# Side-chain changes in a nanobody modelled against a bacterial response regulator

The target was a response regulator from an unclassified family of two-component signalling systems, and the sequence used may represent a single domain of the protein.

Target sequence: MPEAKKILMVDDDAEDRMLMQDMFTEIGVPDVACYADSGETALHYLEDLPDDKLPSVILLDLNMPRLNGTQVLKILKQNEKLKDITVIIYSTSVNNIEKEQSLKLGAHSYVIKPSSYNGCIEKAKYFNSLCREGEEKN

Starting nanobody: QVQLQESGGGLVQPGGSLRLSCAASGTDKELLFLGWYRQAPGKERELVASIILDDITYYAESVEGRFTISRDNVKNTLYLQMNSLKPEDTAMYYCRDYNSRSWGQGTQVTVSS

The two are predicted to dock like this:
Amino acid sequence: MPEAKKILMVDDDAEDRMLMQDMFTEIGVPDVACYADSGETALHYLEDLPDDKLPSVILLDLNMPRLNGTQVLKILKQNEKLKDITVIIYSTSVNNIEKEQSLKLGAHSYVIKPSSYNGCIEKAKYFNSLCREGEEKN
Amino acid sequence: QVQLQESGGGLVQPGGSLRLSCAASGTDKELLFLGWYRQAPGKERELVASIILDDITYYAESVEGRFTISRDNVKNTLYLQMNSLKPEDTAMYYCRDYNSRSWGQGTQVTVSS
Repeated sequence: MPEAKKILMVDDDAEDRMLMQDMFTEIGVPDVACYADSGETALHYLEDLPDDKLPSVILLDLNMPRLNGTQVLKILKQNEKLKDITVIIYSTSVNNIEKEQSLKLGAHSYVIKPSSYNGCIEKAKYFNSLCREGEEKN
Repeated sequence: QVQLQESGGGLVQPGGSLRLSCAASGTDKELLFLGWYRQAPGKERELVASIILDDITYYAESVEGRFTISRDNVKNTLYLQMNSLKPEDTAMYYCRDYNSRSWGQGTQVTVSS
């Protein structure tokens, strides 16, 4: 049976999902994450999981068609099963209004997608460290 | 706190139509993620259709093209229009609010000649 994944990345861009998986592989945690290509897919996936198999971190892109990241964040934070999962916005946007709105809606933090390999490695290490904090509580 | 009440079930001939309603109360929050489930005797409860916000819908393969989920935000009501009903659609139908993890009491749909 597949082990529960600690990180769920929600992003409609296949290249960004592949890059993140490559980064987790590079830092030695190839199995830490799973991926959804849309907000609606992510929400159904999360609702189908047993409570003890929920990820501890969600990486959420803002710019997705149909159901955008701000809408997903709002739904996640109103949901009694899902509201306590740490949500990190992972976006190319440097818009401070979007950042402030996301934090008000309950995002843990707002992370700008890096444009360099070393930057991507650093973010993967950061995301991995956050899901390990959850493990210490167990 | 969310209270869900289904209505609109009944007995109908194969090929007929029914419209189920689910009235929501007991909250001042917008209900963002809702669904219809069904449970036939001896089977597990299964997802029939869901709706996110006003227009992002999902349908089980067995009902796609025959059933339509919709909502009225003013009345705070979820609907399931069921067309071309088959005996296999016979089940207790339940409304679900995902955000509060609430269920309604169910409404029986029976498709029989």

Residues are numbered sequentially along each chain, without an antibody numbering scheme. The site on the target comprised the helical residues Glu40, Leu43, His44, Glu47, Gln71, Lys74, Ile75 and Gln78, together with the loop residues Asp51, Arg66, Leu67, Asn79, Glu80 and Lys81. All structures and binding outcomes described here were predicted computationally, and none was measured.

Every change was made in the nanobody, and each variant was built on and compared with the running best, initially the starting design.

## CDR2 near the target's His44

The first variant changed Tyr58 to Lys in CDR2, where the tyrosine only grazed the target's His44. The change was predicted to be neutral and was not retained. The lysine lay against His44, and the exchange probably mattered little because the tyrosine had contributed little in this pose.

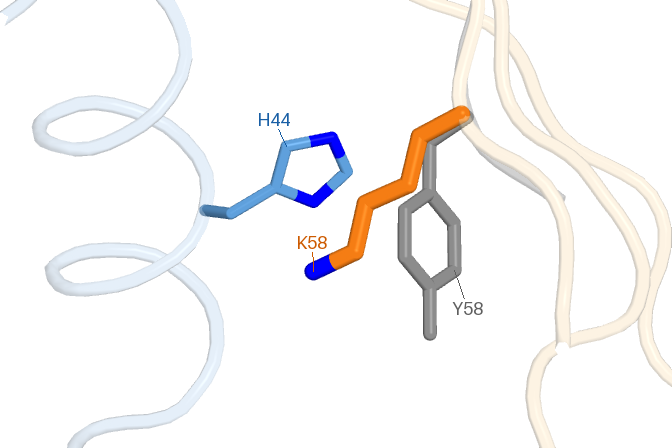
Tyr58 to Lys beside His44, with the old side chain in gray, the new one in orange and target residues in blue. Each close-up shows one of several predicted models, with close polar atoms joined by dashes; some don't hold up in repeat predictions, and the text doesn't count them.

Ser50, also in CDR2, formed a hydrogen bond with the target's His44 and was changed to Val. This was predicted to weaken binding greatly, and the serine was kept. No reliable pose emerged. Valine is branched and has no hydroxyl, so it may have both removed the hydrogen bond and crowded the histidine.

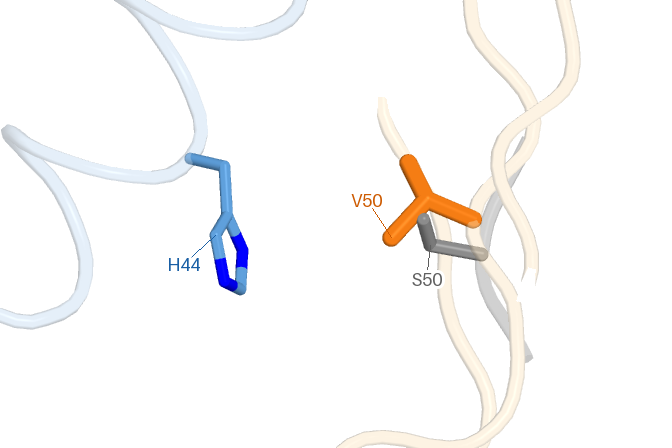
Ser50 to Val, shown with the target's His44.

## CDR3 and CDR1 around the target's Glu47

In CDR3, Tyr98 rested against the target's Glu47 and was changed to Ile. The variant was predicted to bind more tightly and became the running best. Isoleucine kept the Glu47 contact, while the nanobody's Tyr58 settled against the target's His44 and its Asn99 gained a hydrogen bond to the target's Asn79. Its Arg101 also no longer lay close to the like charge of the target's Lys81. The smaller side chain may have let the surrounding loops sit better.

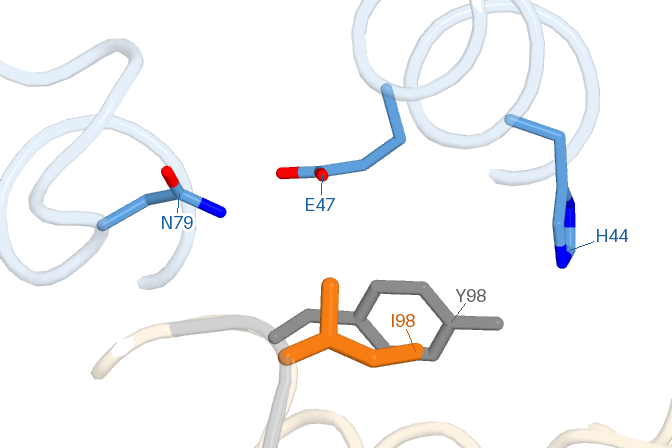
Tyr98 to Ile, shown with the target's His44, Glu47 and Asn79.

The next variant combined Phe33 to Tyr in CDR1 with Ser100 to Gly in CDR3. Phe33 had contacted the target's Leu43, His44 and Ile75, whereas Ser100 had scarcely reached its Glu80. The modelled interface deteriorated, and the pair was discarded. Tyr33 retained only Leu43, and Gly100 remained marginal. The nanobody's Arg96 gained a salt bridge with the target's Glu47, but the Ser50 hydrogen bond was lost. An added hydroxyl may fit poorly in this partly hydrophobic patch, although extra backbone flexibility from the glycine could also have been responsible.

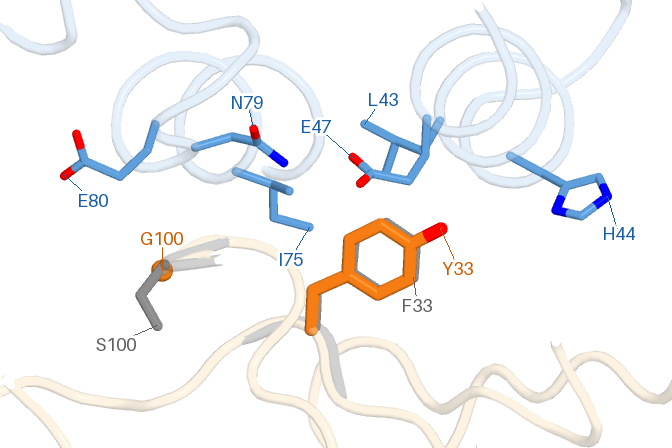
Phe33 to Tyr and Ser100 to Gly, shown with the target's Leu43, His44, Glu47, Ile75, Asn79 and Glu80.

## Charged contacts of CDR1 and CDR3

Glu30 to Asp was tested together with Arg101 to Thr. Glu30 had formed a salt bridge with the target's Lys74, and Arg101 had formed one with its Asp51 while lying along its Glu80 and Lys81. The combination was predicted to be strongly deleterious and was dropped. The model could not place this nanobody with confidence. Aspartate has less reach than glutamate, and threonine has neither the length nor the charge of arginine, so both salt bridges may have been compromised. The separate effects could not be resolved.

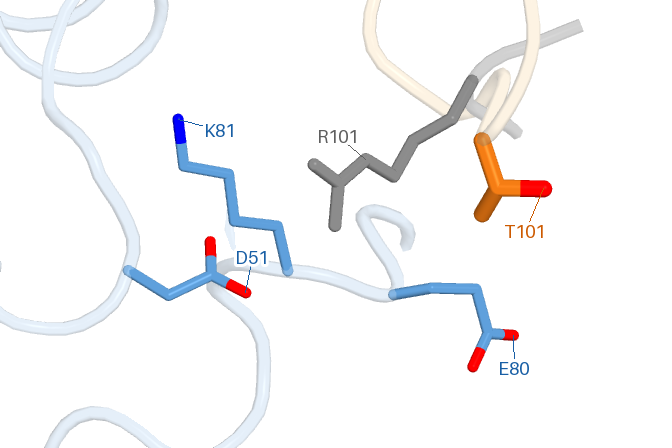
Arg101 to Thr, shown with the target's Asp51, Glu80 and Lys81.

## Contacts around the target's Leu67 and Ile75

Ile52 in CDR2, which touched the target's Glu40 and Leu67, was changed to Met. The change was predicted to strengthen binding and was carried forward. Methionine kept those contacts and also reached the target's Ile75. The nanobody's Leu53 gained contact with the target's Lys74 and Ile75, and its framework Leu47 met the target's His44, although the Glu30 salt bridge disappeared. A longer, more flexible hydrophobic side chain probably filled the available space better in this design.

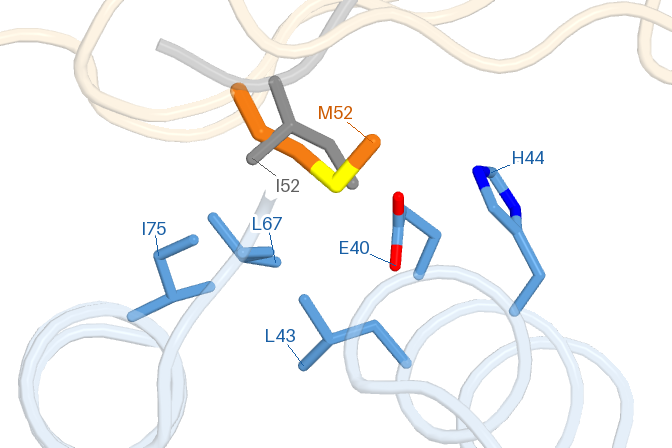
Ile52 to Met, shown with the target's Glu40, Leu43, His44, Leu67 and Ile75.

Asn99 to Gln lengthened a CDR3 side chain. The asparagine had lain against the target's Gln78 and Asn79, with hydrogen bonds to Asn79 and the Ile75 backbone, and its own backbone had bonded to that of Glu80. Predicted binding was essentially unchanged, so the running best stood. Glutamine preserved the hydrogen bonds, probably because it carries the same amide group, but lost the packing against Gln78. Elsewhere, the Glu30 salt bridge returned and Arg101 lost contact with the target's Glu80.

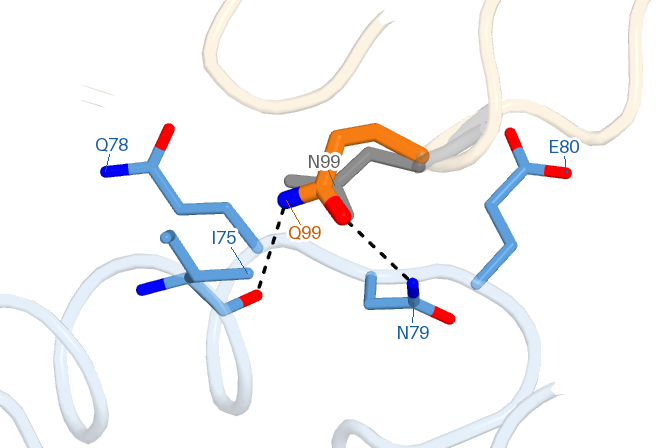
Asn99 to Gln, shown with the target's Ile75, Gln78, Asn79 and Glu80.

## Contacts near the target's Glu40 and Lys74

Tyr58 to Lys was then tested in the current running best, where the tyrosine lay against both Glu40 and His44 of the target. The variant was predicted to bind much more weakly and was set aside. Lysine touched only His44 and formed no salt bridge with Glu40. The nanobody's Met52 shifted from the target's Leu67 and Ile75 toward its Leu43 and His44, and the framework Leu47 contact was lost. The ring had apparently become part of the packing, which would explain why a previously neutral change was now costly.

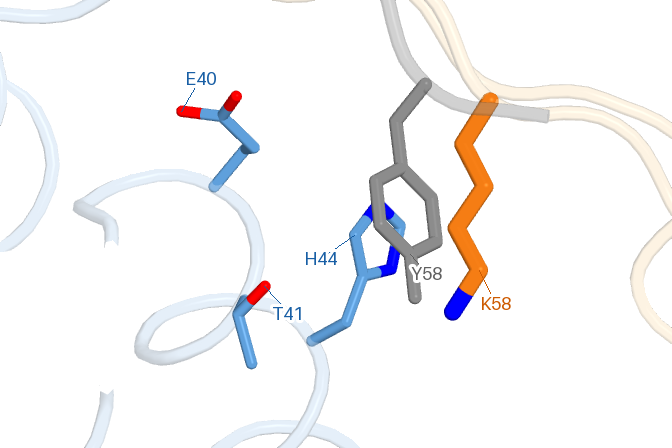
Tyr58 to Lys, shown with the target's Glu40, Thr41 and His44.

Ile56 in CDR2 sat against the target's Glu40, Arg66 and Leu67 and was changed to Trp. The modelled interface deteriorated sharply, and isoleucine was retained. Tryptophan still touched Arg66 and Leu67 but not Glu40. Nearby, Met52 lost the target's Leu67, Leu53 lost its Lys74, and the nanobody's Asp54 lost a hydrogen bond to its Gln71. The bulky indole probably displaced the neighbouring part of the loop.

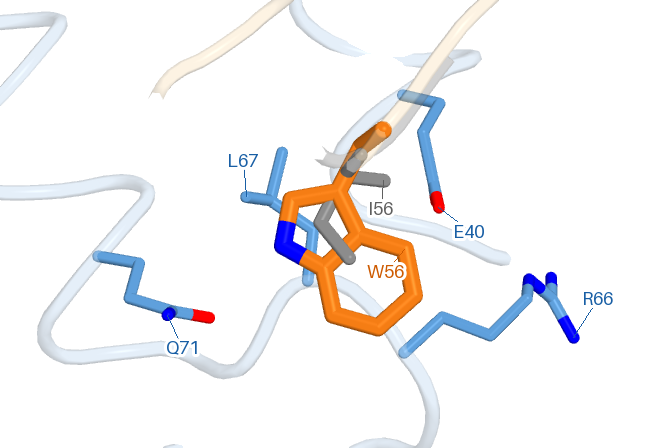
Ile56 to Trp, shown with the target's Glu40, Arg66, Leu67 and Gln71.

Leu32 to Asp in CDR1 was paired with Tyr58 to Phe. Leu32 had covered the target's Lys74, Ile75 and Gln78, and Tyr58 had contacted its Glu40 and His44. The pair was predicted to weaken binding and was not adopted. Asp32 formed a salt bridge with Lys74 and a hydrogen bond with Gln78 but left Ile75, while Phe58 kept only His44. Other contacts rearranged: the Glu30 salt bridge returned, but the hydrogen bonds from Asp54 to the target's Gln71 and from Asn99 to its Ile75 backbone were lost. The new polar contacts may not have repaid the lost packing, though neither change could be blamed individually.

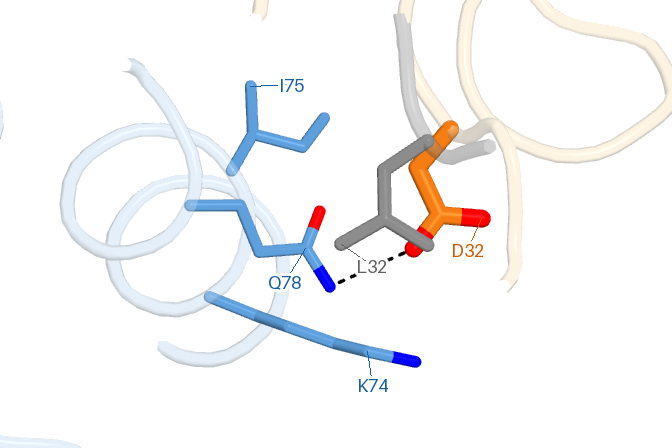
Leu32 to Asp, shown with the target's Lys74, Ile75 and Gln78.

## CDR1 and CDR3 along the target's helices

Phe33 to Trp was combined with Asn99 to Gln. Phe33 had contacted the target's Leu43, His44 and Ile75, and Asn99 had bonded to its Ile75, Asn79 and Glu80 while touching Gln78. The combination was predicted to be beneficial and became the running best. Trp33 kept the contacts of phenylalanine and extended to the target's Glu47, and Gln99 added a hydrogen bond to the Gln78 backbone. The Glu30 salt bridge re-formed, Met52 exchanged the target's Ile75 for His44, and Leu47 and Leu53 of the nanobody lost some contact. Because Asn99 to Gln alone had been neutral in the same design, the broader ring was the likelier source of the gain, although the changes may have cooperated.

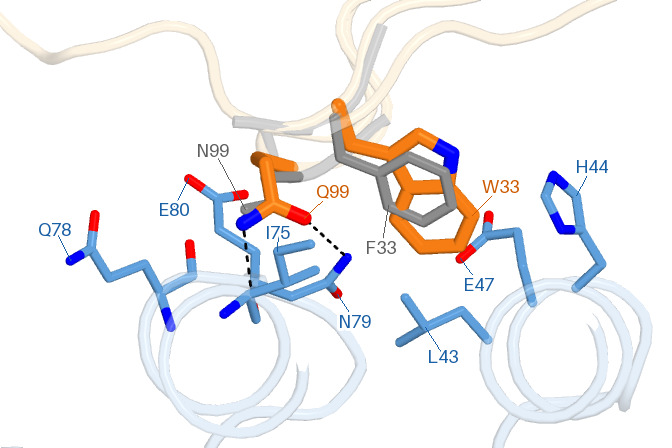
Phe33 to Trp and Asn99 to Gln, shown with the target's Leu43, His44, Glu47, Ile75, Gln78, Asn79 and Glu80.

## CDR2 near the target's Arg66 and Leu67

Ile56, still against the target's Glu40, Arg66 and Leu67, was next changed to Tyr. This was predicted to be neutral and was not kept. Tyrosine lost Glu40 but touched Arg66 and Leu67 and formed a hydrogen bond with the Arg66 backbone. The packing of Met52 and Trp33 shifted, and the Ser50 hydrogen bond disappeared. Gains and losses appeared to balance, and the ring, being smaller than tryptophan's, may have been easier to accommodate.

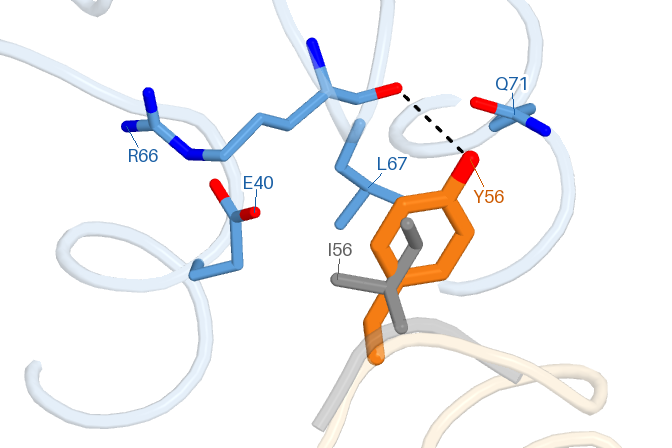
Ile56 to Tyr, shown with the target's Glu40, Arg66, Leu67 and Gln71.

Met52, now touching the target's Glu40, His44 and Leu67, was reverted to Ile. Predicted binding stayed about level, and methionine remained. Isoleucine kept Glu40 and Leu67, while Trp33 lost the target's Ile75 and Asp54 lost its bond to Gln71. These losses did not account for the neutral outcome. The earlier advantage of methionine may have depended on its surroundings, which now included the larger Trp33.

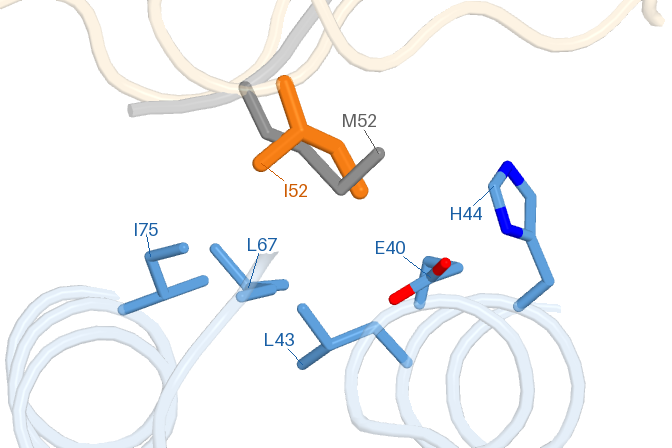
Met52 to Ile, shown with the target's Glu40, Leu43, His44, Leu67 and Ile75.

## CDR1 over the target's Leu43 and Ile75

Trp33, which spanned the target's Leu43, His44, Glu47 and Ile75, was changed to Arg. The variant was predicted to bind far more weakly and was discarded. Its placement on the target was uncertain. Although arginine could in principle pair with Glu47, a flexible, charged side chain was probably a poor cover for Leu43 and Ile75.

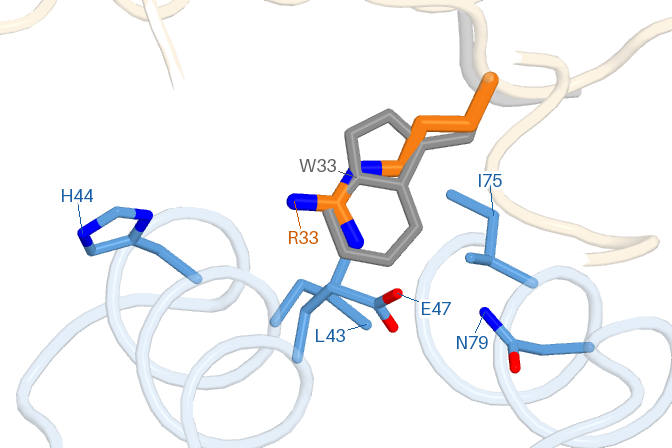
Trp33 to Arg, shown with the target's Leu43, His44, Glu47, Ile75 and Asn79.

Another variant joined Trp33 to His with Ser100 to Tyr, replacing both the ring over that patch and a serine that only brushed the target's Glu80. The pair was predicted to be deleterious, leaving the running best in place. His33 made only faint contact with the target's Leu43 and Ile75, and Tyr100 remained peripheral. The Ser50 hydrogen bond was lost, although Arg101 gained a backbone hydrogen bond with Glu80. The smaller, more polar ring may have left the patch underfilled, but an effect of Tyr100 could not be excluded.

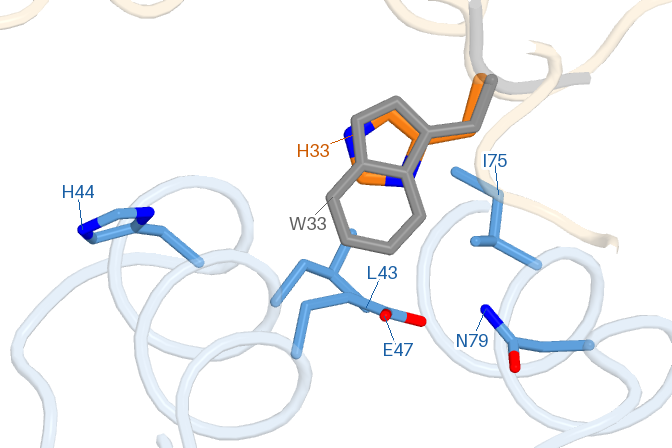
Trp33 to His, shown with the target's Leu43, His44, Glu47, Ile75 and Asn79.

Trp33 to Leu placed an aliphatic side chain where the indole had met the target's Leu43, His44, Glu47 and Ile75. This was predicted to weaken binding severely, and tryptophan was retained. The model found no dependable binding arrangement. Hydrophobicity alone therefore seemed insufficient, and the position probably needed a broad, flat surface.

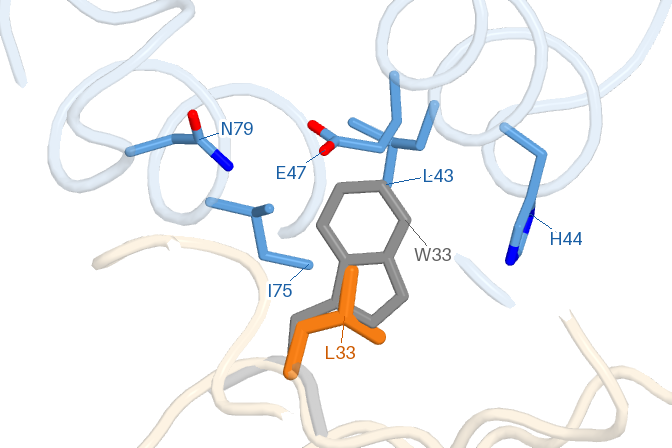
Trp33 to Leu, with the variant superimposed on the earlier design's pose, shown with the target's Leu43, His44, Glu47, Ile75 and Asn79.

## CDR2 near the target's Gln71

Leu53, which lay against the target's Gln71 and Ile75, was changed to Ile. The change made no appreciable difference to predicted binding and was not carried forward. Isoleucine kept those contacts and added the target's Lys74, and the nanobody's Leu47 again touched His44. Similar size and hydrophobicity probably made the isomers interchangeable here.

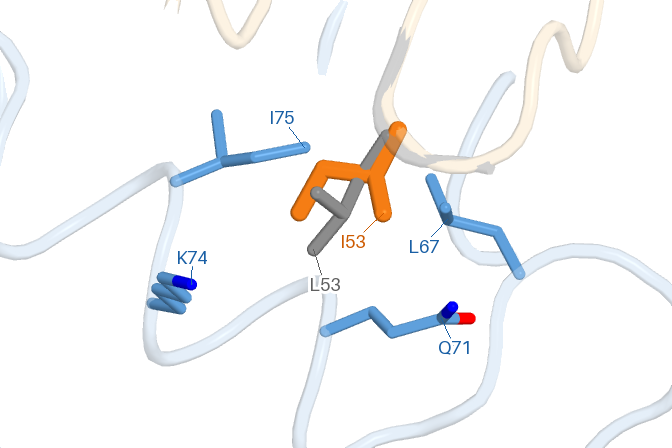
Leu53 to Ile, shown with the target's Leu67, Gln71, Lys74 and Ile75.

Asp54, hydrogen-bonded to the target's Gln71, was changed to Thr. The variant was predicted to bind about as tightly as the running best, which was kept. Threonine made no persistent contact with the target, while Met52 gained the target's Leu43 and Trp33 lost its Ile75. The hydrogen bond apparently contributed little, perhaps because water could satisfy both partners.

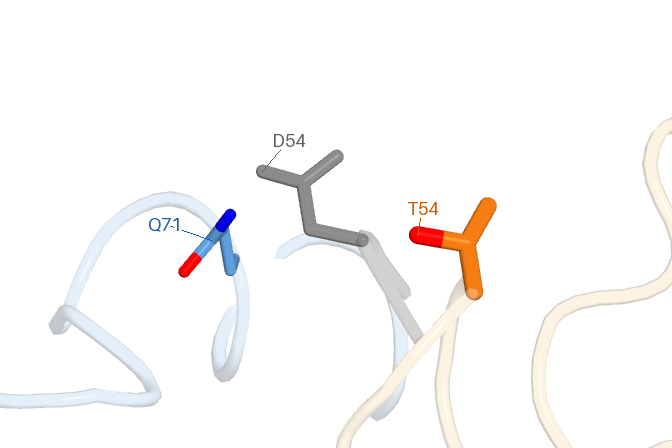
Asp54 to Thr, shown with the target's Gln71.

## The resulting design and the preferences of the site

The best design overall carried Phe33 to Trp, Ile52 to Met, Tyr98 to Ile and Asn99 to Gln. It was predicted to bind far more tightly than the starting nanobody, with a confidently modelled interface.

Final nanobody: QVQLQESGGGLVQPGGSLRLSCAASGTDKELLWLGWYRQAPGKERELVASIMLDDITYYAESVEGRFTISRDNVKNTLYLQMNSLKPEDTAMYYCRDIQSRSWGQGTQVTVSS

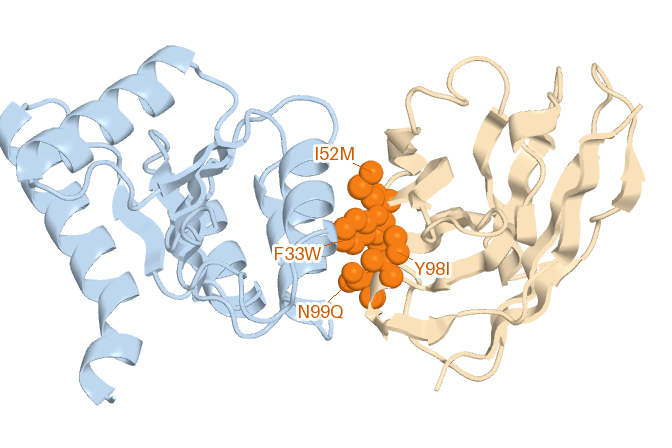
The whole final complex, with the target in pale blue, the nanobody in pale orange and the side chains that differ from the start as orange spheres.

The predictions favored a large, mostly nonpolar aromatic residue at nanobody position 33, preferably tryptophan, across the target's Leu43, His44, Glu47 and Ile75. Beside it they favored the small, hydrogen-bonding Ser50 and, once it was engaged, the ring of Tyr58, both facing the target's His44. The surface around the target's Leu67 and Ile75 suited medium-sized hydrophobic residues: Met or Ile at position 52, Leu or Ile at 53, and Ile at 56, where Tyr was also tolerated. In CDR3, Ile was preferred to Tyr at position 98, and an amide at 99 suited the target's Asn79 and the nearby backbone. The salt bridges from Glu30, Arg96 and Arg101 to the target's Lys74, Glu47 and Asp51, respectively, were present in the final model but were never tested individually, whereas the Asp54 hydrogen bond appeared dispensable.

The predictions argued most strongly against Arg or Leu at position 33, Val at 50, Trp at 56, Lys in place of a well-packed Tyr58, and shortening Glu30 and Arg101 together. Less directly, the paired changes cautioned against Tyr or His at 33 and against trading Leu32 for a charged residue. Overall, they favored close-fitting hydrophobic and aromatic packing at the centre of the site, with hydrogen bonds and salt bridges supporting that packing.